# Mutating a nanobody against a Bacillaceae cupredoxin domain-containing protein

The target is a cupredoxin domain-containing protein from Bacillaceae.

Target sequence: MEKLPTIVMKPDSVEPASIEVQAGEPLVFHIKNQSKNKCHILQFPELSESVHMEQGRSGLLIIDPVPGTYTYGCKPHHGYMNENIKGTLILKPK

Starting nanobody (numbered sequentially, not by an antibody scheme): EVQLVESGGGLVQAGGSLRLSCAASGFTSNAILDTWYRQAPGKEREWVAAILPGYPPVYADSVKGRFTISRDNSKNTVYLQMNSLKPEDTAVYYCNVYDLARRRGIEEYWGQGTQVTVSS

Predicted structure:
């Protein structure tokens, strides 16, 4: 049985660094915050999507983008996304 | 319209068990994401568990191993079996659904909630 795609917010990374999926139905992500309180918001800037996730918490994010390539990264409550800590979502056409 | 009714809450001693039910009406899709959330007084709503057909259930770390989410498609009902309950599980529990095929859910399909109180 396949697992839901999971994005883990870590102190110095977001994992995985790349996710490749085919377009179709909306995407459901399992999100976990293991950042040791270094970030609190997972963002997909090109999609204007974000989820607040406190340290040690988990949650779901549902997005429905068109095919394309998108960035995800995390930031603290006040501040900007760290440009050096990011992942890539590649959504291929069906 | 889609309607959700939670039930099964109550007062239970620590270490006890409860089974929550969420009866849904207004949809029959096989692409329904069922979720449970909870909210304690003065705290933000937190995700507890989810089940999507074709995938294993997923759980918040605080409930993993103690709670089990399941779905009975014949009754269009989702359950949350809660074992080894702790006082910190005290909250109003809400079910929610997202219909992936229709791209409708979360903000439209909330139930009224059911209170779970765990005494020490």
């Amino acid at each position: 049985m396949e697992k839901l795609p999971t994005i883990v917010m870590k102190p110095d990374s977001v994992e995985p660094a790349s996710i490749e999926v085919q377009a179709g139905e909306p995407l459901v992500f399992h999100i976990k915050n293991q950042s040791k309180n270094k970030c609190h918001i997972l963002q997909f800037p090109e999609l204007s999507e974000s989820v607040h996730m406190e340290q040690g918490r988990s949650g779901l994010l549902i997005i429905d983008p068109v095919p394309g390539t998108y960035t995800y990264g995390c930031k603290p409550h006040h501040g900007y996304m760290n440009e050096n800590i990011k992942g890539t979502l590649i959504l291929k056409p069906k | 319209e889609v309607q959700l009714v939670e039930s099964g809450g109550g007062l239970v001693q620590a270490g006890g068990s409860l089974r929550l039910s969420c009866a849904a009406s207004g949809f029959t899709s096989n692409a329904i994401l069922d979720t449970w959330y909870r909210q304690a007084p003065g705290k933000e709503r937190e995700w507890v568990a989810a089940i999507l057909p074709g995938y294993p259930p997923v759980y918040a770390d605080s409930v993993k191993g103690r709670f089990t989410i399941s779905r009975d498609n014949s009754k269009n009902t989702v359950y949350l079996q809660m074992n080894s309950l702790k006082p910190e599980d005290t909250a109003v529990y809400y079910c929610n659904v997202y219909d992936l095929a229709r791209r409708r859910g979360i903000e439209e399909y909330w139930g009224q909630g059911t209170q779970v109180t765990v005494s020490s």

All structures and binding changes here are computed predictions, not measurements.

## Y55N and Y98D

Y55N with Y98D appears to impair predicted binding severely. In the starting parent, Tyr55 in CDR2 lies against target Glu2, Lys3 and Leu4, while Tyr98 in CDR3 rests on target Ile62. The mutant cannot be placed confidently, so its contacts are unknown. Losing two rings and putting a charge near a hydrophobic target residue could both be costly, but neither mutation is isolated. The parent stays.

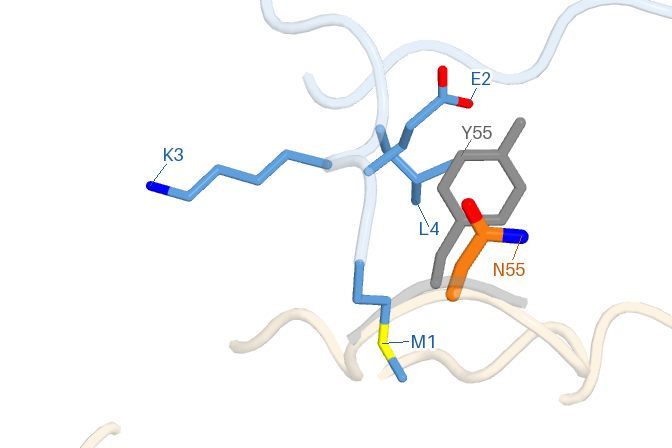
Y55N overlaid on the parent's pose, with the old side chain gray, the new one orange, and target Met1, Glu2, Lys3 and Leu4 blue. Throughout, dashed lines are the polar contacts of just the one model drawn; the text follows the consensus of the predictions, so the two can differ.

## Y98G and L100F

The Y98G/L100F mutant, set against the parent, is predicted to be a far weaker binder. Glycine removes the side chain that meets target Ile62 and can loosen the CDR3 backbone, while phenylalanine adds bulk where Leu100 meets target Pro26. Either could disturb the loop's fit, though without a reliable pose that remains a guess. Neither mutation is kept.

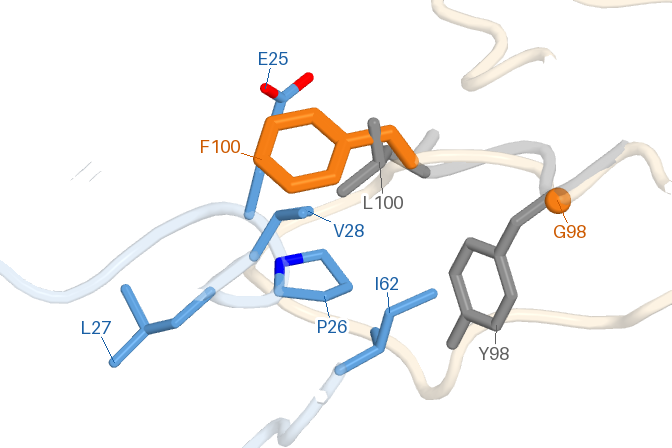
Y98G and L100F overlaid on the parent's pose, near target Pro26, Val28 and Ile62.

## Y59S and Y98I

Predicted binding under Y59S and Y98I is improved. Ser59 in CDR2 only grazes target His30, just as the tyrosine does. Ile98 keeps the contact with target Ile62, so an aromatic ring is not required there. Elsewhere, binder Leu52 gains contact with target Val28, and binder Arg103 comes off target Pro26.

A more compact hydrophobe at 98 may let the surfaces settle together differently, but Y59S could contribute too. This mutant becomes the parent.

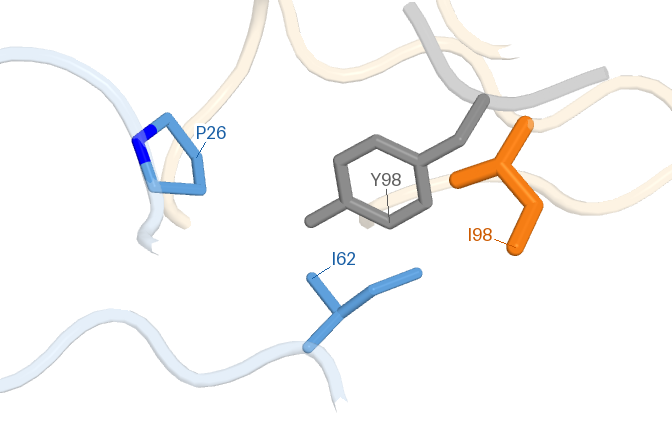
Y98I beside target Pro26 and Ile62.

## L52F

If the binder takes on L52F, its engagement with the target is expected to weaken. This CDR2 position sits against target Val28 as either leucine or phenylalanine, so the contacts alone do not explain the drop. Both are hydrophobic, which suggests that the larger, flat ring is a poorer shape for the space. Leu52 stays.

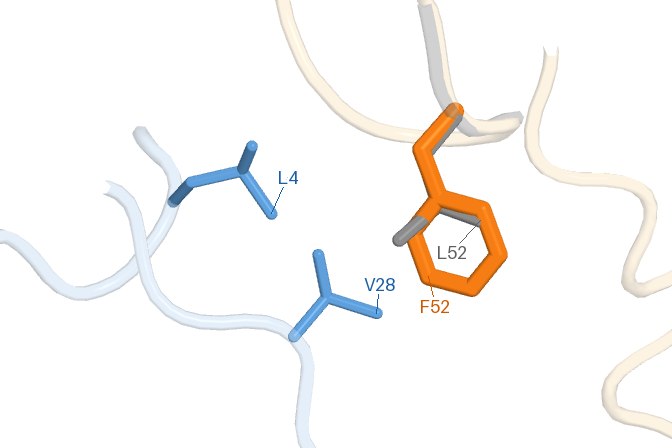
L52F beside target Leu4 and Val28.

## L52R

By the model's reckoning, the L52R mutant is a much weaker binder than the parent. Arg52 still touches target Val28, and it adds a salt bridge to target Glu25 and a hydrogen bond to the backbone of target Pro26. Binder Leu100 also reaches that valine.

Extra contacts need not make a better interface. One possible reading is that the polar bonds do not repay the cost of fitting a long, charged side chain against a hydrophobic patch. The mutation is dropped.

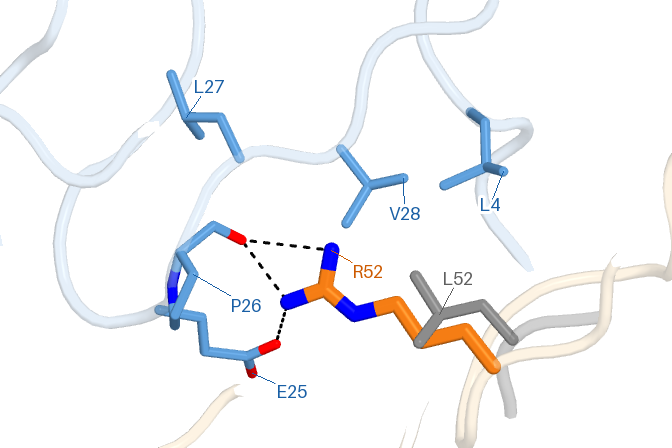
L52R among target Leu4, Glu25, Pro26, Leu27 and Val28.

## V58N and I98F

V58N with I98F appears to weaken modelled binding sharply. Val58 in CDR2 nestles against target Leu4 and His30, whereas Asn58 hardly reaches either. Phe98 retains the contact with target Ile62.

The visible loss is at 58, where a polar amide probably substitutes poorly for valine's branched hydrocarbon. The added bulk at 98 cannot be ruled out, however. The parent is unchanged.

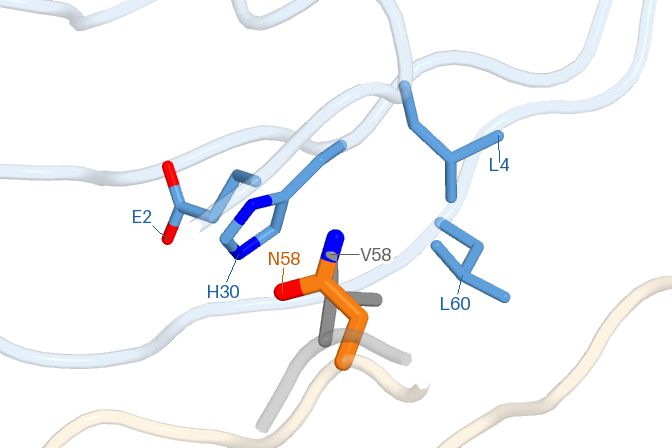
V58N near target Glu2, Leu4, His30 and Leu60.

## Y55S and I98V

Set against the parent, the Y55S/I98V mutant is predicted to bind about equally well. Where Tyr55 leans on target Lys3 and Leu4, Ser55 hydrogen-bonds to their backbone. Val98 still meets target Ile62.

The neighbours rearrange as well. Binder Leu52 shifts from target Val28 to target Lys3, binder Leu100 picks up that valine, and binder Pro56 loses target Met1 and Lys3. The new hydrogen bonds may offset the lost packing. With no clear gain, neither mutation is carried forward.

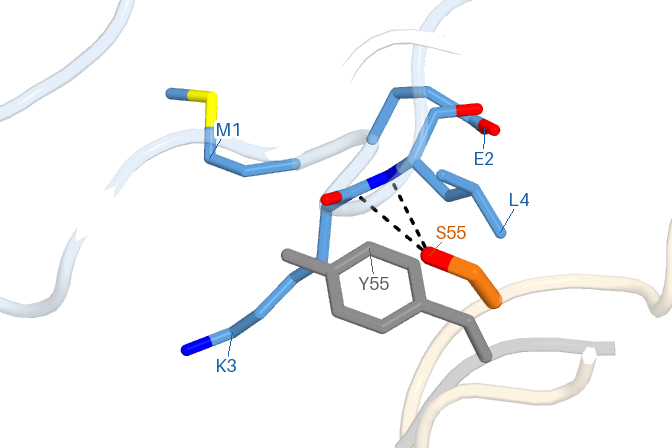
Y55S beside target Met1, Glu2, Lys3 and Leu4.

## L33F

Computed binding under L33F is badly impaired. Leu33 in CDR1 contacts target Val28, Leu60 and Ile62, a hydrophobic cluster on the target's strands. With phenylalanine there, no dependable arrangement of the complex emerges. Since this single mutation preserves hydrophobic character, the likely problem is that a rigid ring cannot fit where leucine does. Leu33 is retained.

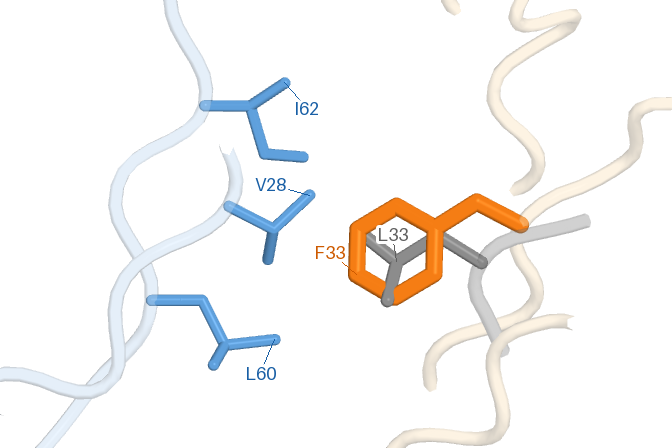
L33F with target Val28, Leu60 and Ile62.

## V58T and R103K

If the binder takes on V58T and R103K, its predicted engagement with the target is impaired. Thr58 keeps target His30 but loses target Leu4. In CDR3, Arg103 only brushes target Asp64 in this parent, and Lys103 makes no lasting contact.

Threonine has nearly valine's shape, with a hydroxyl replacing one methyl. Together with the Asn58 mutant, this hints that position 58 prefers a nonpolar side chain, although both mutants carry a second mutation. The parent stays.

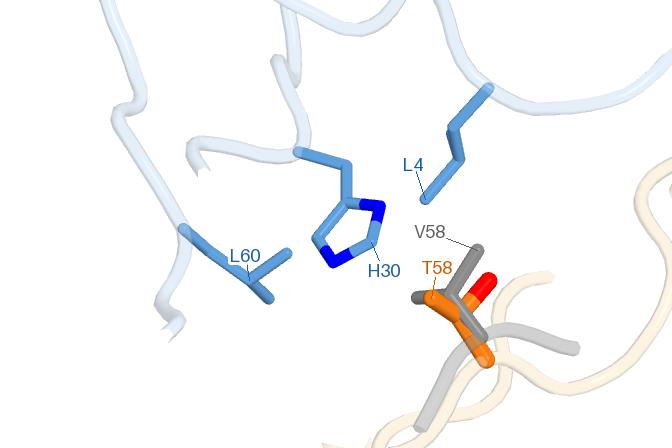
V58T near target Leu4, His30 and Leu60.

## P56E

By the model's reckoning, the P56E mutant is a stronger binder than the parent. Glu56 in CDR2 keeps proline's contacts with target Met1 and Lys3 and adds a backbone-to-backbone hydrogen bond with target Glu2. Binder Gly54 gains a backbone bond to the same residue.

It is tempting to credit charge attraction to target Lys3, but no salt bridge appears there. Proline lacks an amide hydrogen and restricts its backbone, so replacing it plausibly frees the loop to pair with the start of the target chain. P56E joins the parent.

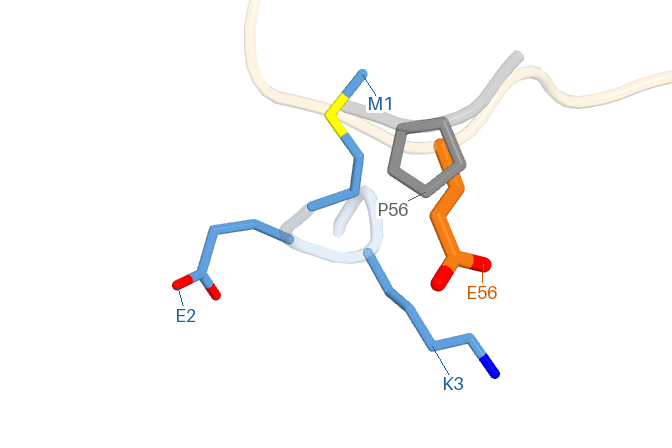
P56E beside target Met1, Glu2 and Lys3.

## L33I and I106L

L33I with I106L appears to have essentially no effect on predicted binding. Ile33 covers the same target trio of Val28, Leu60 and Ile62. In CDR3, residue 106 trades target Pro26 for target Ile62. Binder Leu100 also loses that proline, while binder Leu52 gains target Leu4.

Both swaps preserve size and hydrophobicity, which may be why position 33 accepts isoleucine here yet rejects phenylalanine. Neither mutation is adopted.

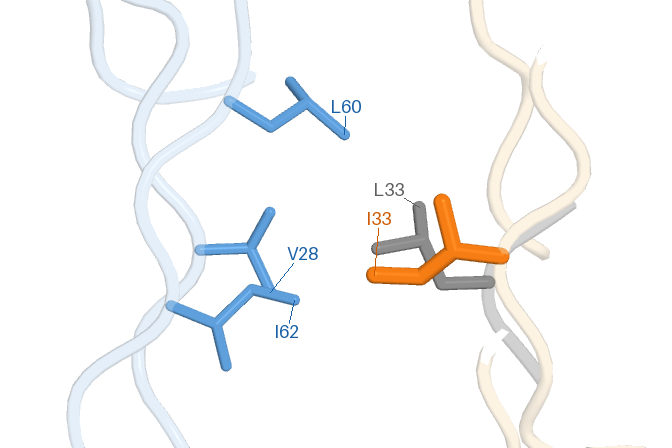
L33I with target Val28, Leu60 and Ile62.

## L52R on the parent carrying P56E

The L52R mutant, set against this newer parent, is predicted to be a far weaker binder. Leu52 rests on target Val28 beforehand, but the arginine version has no trustworthy pose from which to read contacts. The same mutation now fares poorly in two backgrounds, strengthening the inference that arginine's size or charge is unsuitable here. Leu52 stays.

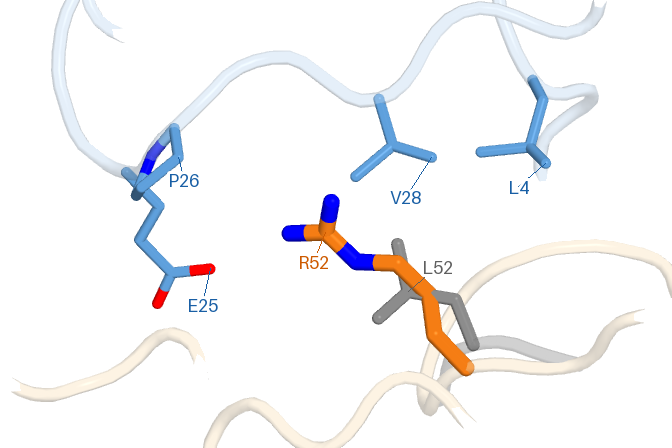
L52R overlaid on the parent's pose, near target Leu4, Glu25, Pro26 and Val28.

## L52W and G54F

Modelled binding under L52W and G54F is greatly impaired. Trp52 keeps target Val28 and extends to target Leu4, and Phe54 preserves glycine's backbone hydrogen bond with target Glu2. However, binder Val58 loses target His30.

Two large rings in CDR2 may crowd the loop and displace its neighbours. That would agree with L52F, although losing glycine's flexibility could also matter. Both mutations are discarded.

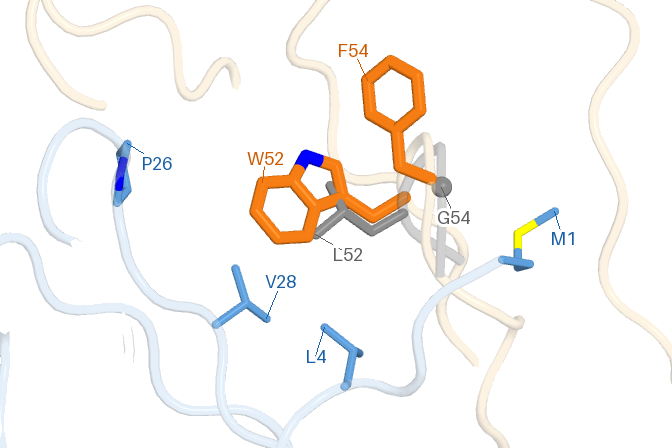
L52W and G54F near target Met1, Leu4, Pro26 and Val28.

## A50I and L52M

If the binder takes on A50I and L52M, its engagement is expected to fall steeply. Both CDR2 positions keep their partners, with 50 on target Leu60 and 52 on target Val28. The losses lie elsewhere: binder Leu33 leaves target Leu60 and Ile62, and binder Ile98 also leaves that isoleucine. Binder Asp61 gains a backbone hydrogen bond with target Ser58.

Extra bulk at 50, a longer side chain at 52, or both may prop the hydrophobic surfaces apart. The parent is retained.

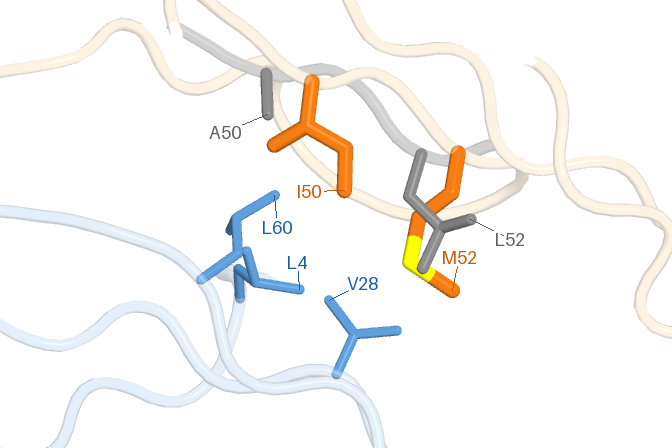
A50I and L52M near target Leu4, Val28 and Leu60.

## I32L and D34M

By the model's reckoning, the I32L/D34M mutant binds more strongly than the parent. Neither CDR1 position touches the target consistently, before or after. Binder Arg102 gains contact with target Glu25, while binder Leu52 and Ile98 lose target Val28 and Ile62, respectively.

These contacts do not readily explain the gain. The mutations flank binder Leu33 and remove a charge, so they may act indirectly through the nanobody's own loop packing. Both pass into the parent, with their separate contributions unknown.

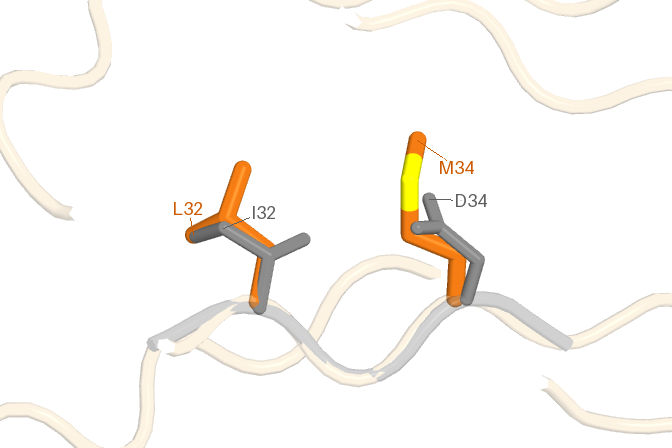
I32L and D34M, with no target residue close enough to be drawn.

## Y55V and R102E

Y55V with R102E appears to impair predicted binding. Val55 keeps target Lys3 and Leu4 but loses tyrosine's contact with target Glu2. In the parent, Arg102 in CDR3 lies along target Glu25, Pro26 and Asp64 and forms a salt bridge with the aspartate. Glu102 holds none of these contacts, and binder Leu100 loses target Pro26 too.

Repulsion from the two acidic target residues is a reasonable explanation, though Y55V may share the blame. Neither mutation is kept.

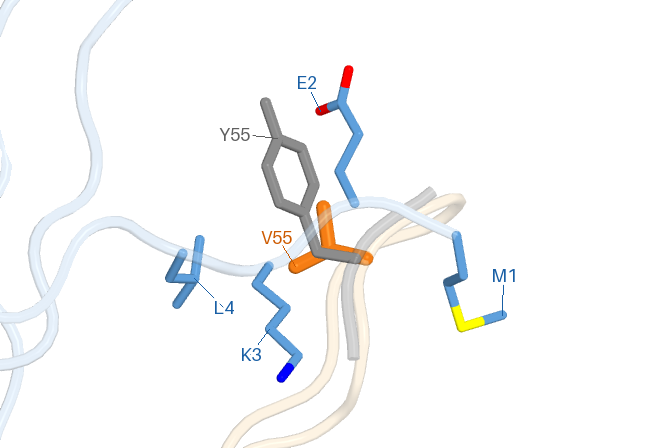
Y55V beside target Met1, Glu2, Lys3 and Leu4.

## What this target wants from a binder

The best design carries I32L, D34M, P56E, Y59S and Y98I. It is predicted to bind far better than the starting nanobody, with a confidently modelled interface.

Final sequence: EVQLVESGGGLVQAGGSLRLSCAASGFTSNALLMTWYRQAPGKEREWVAAILPGYEPVSADSVKGRFTISRDNSKNTVYLQMNSLKPEDTAVYYCNVIDLARRRGIEEYWGQGTQVTVSS

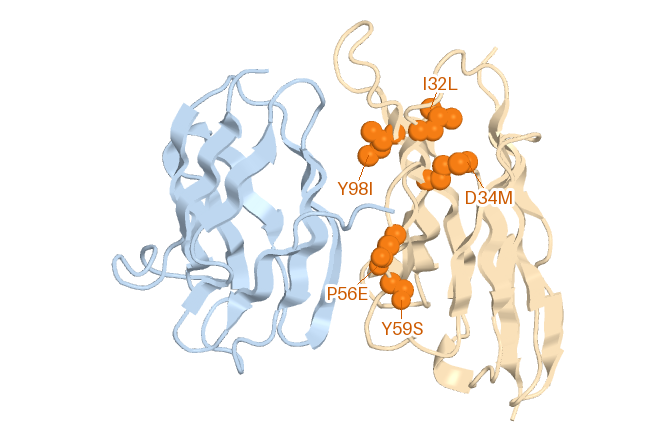
The whole final complex, with the target pale blue, the binder pale orange, and side chains that differ from the start as orange spheres.

The predictions favor moderately sized aliphatic side chains against the target's hydrophobic face. Binder position 33 suits leucine, or probably isoleucine, on target Val28, Leu60 and Ile62, and position 58 suits valine on target Leu4 and His30. Leucine fares best among the residues tried at 52, and isoleucine serves at 98, although neither keeps a steady target contact in the final design.

At the edges, the predictions favor a CDR2 backbone that can hydrogen-bond to target Glu2 through Gly54 and Glu56, with Tyr55 packed alongside. In CDR3, Leu100 and Ile106 cover target Pro26, and positively charged Arg102 pairs with target Asp64.

The binder's framework also contributes contacts, though no mutant tests them. Trp47 spans target His30, Ser58, Gly59 and Leu60, binder Glu46 meets target Arg57, and binder Asp61 forms a salt bridge with target Lys32.

The clearest things to avoid, by these predictions, are phenylalanine at binder position 33 and phenylalanine or arginine at 52. Paired mutations also argue, less directly, against polar residues at 58, added bulk at 50 or 54, glycine or aspartate at 98, and a negative charge at 102.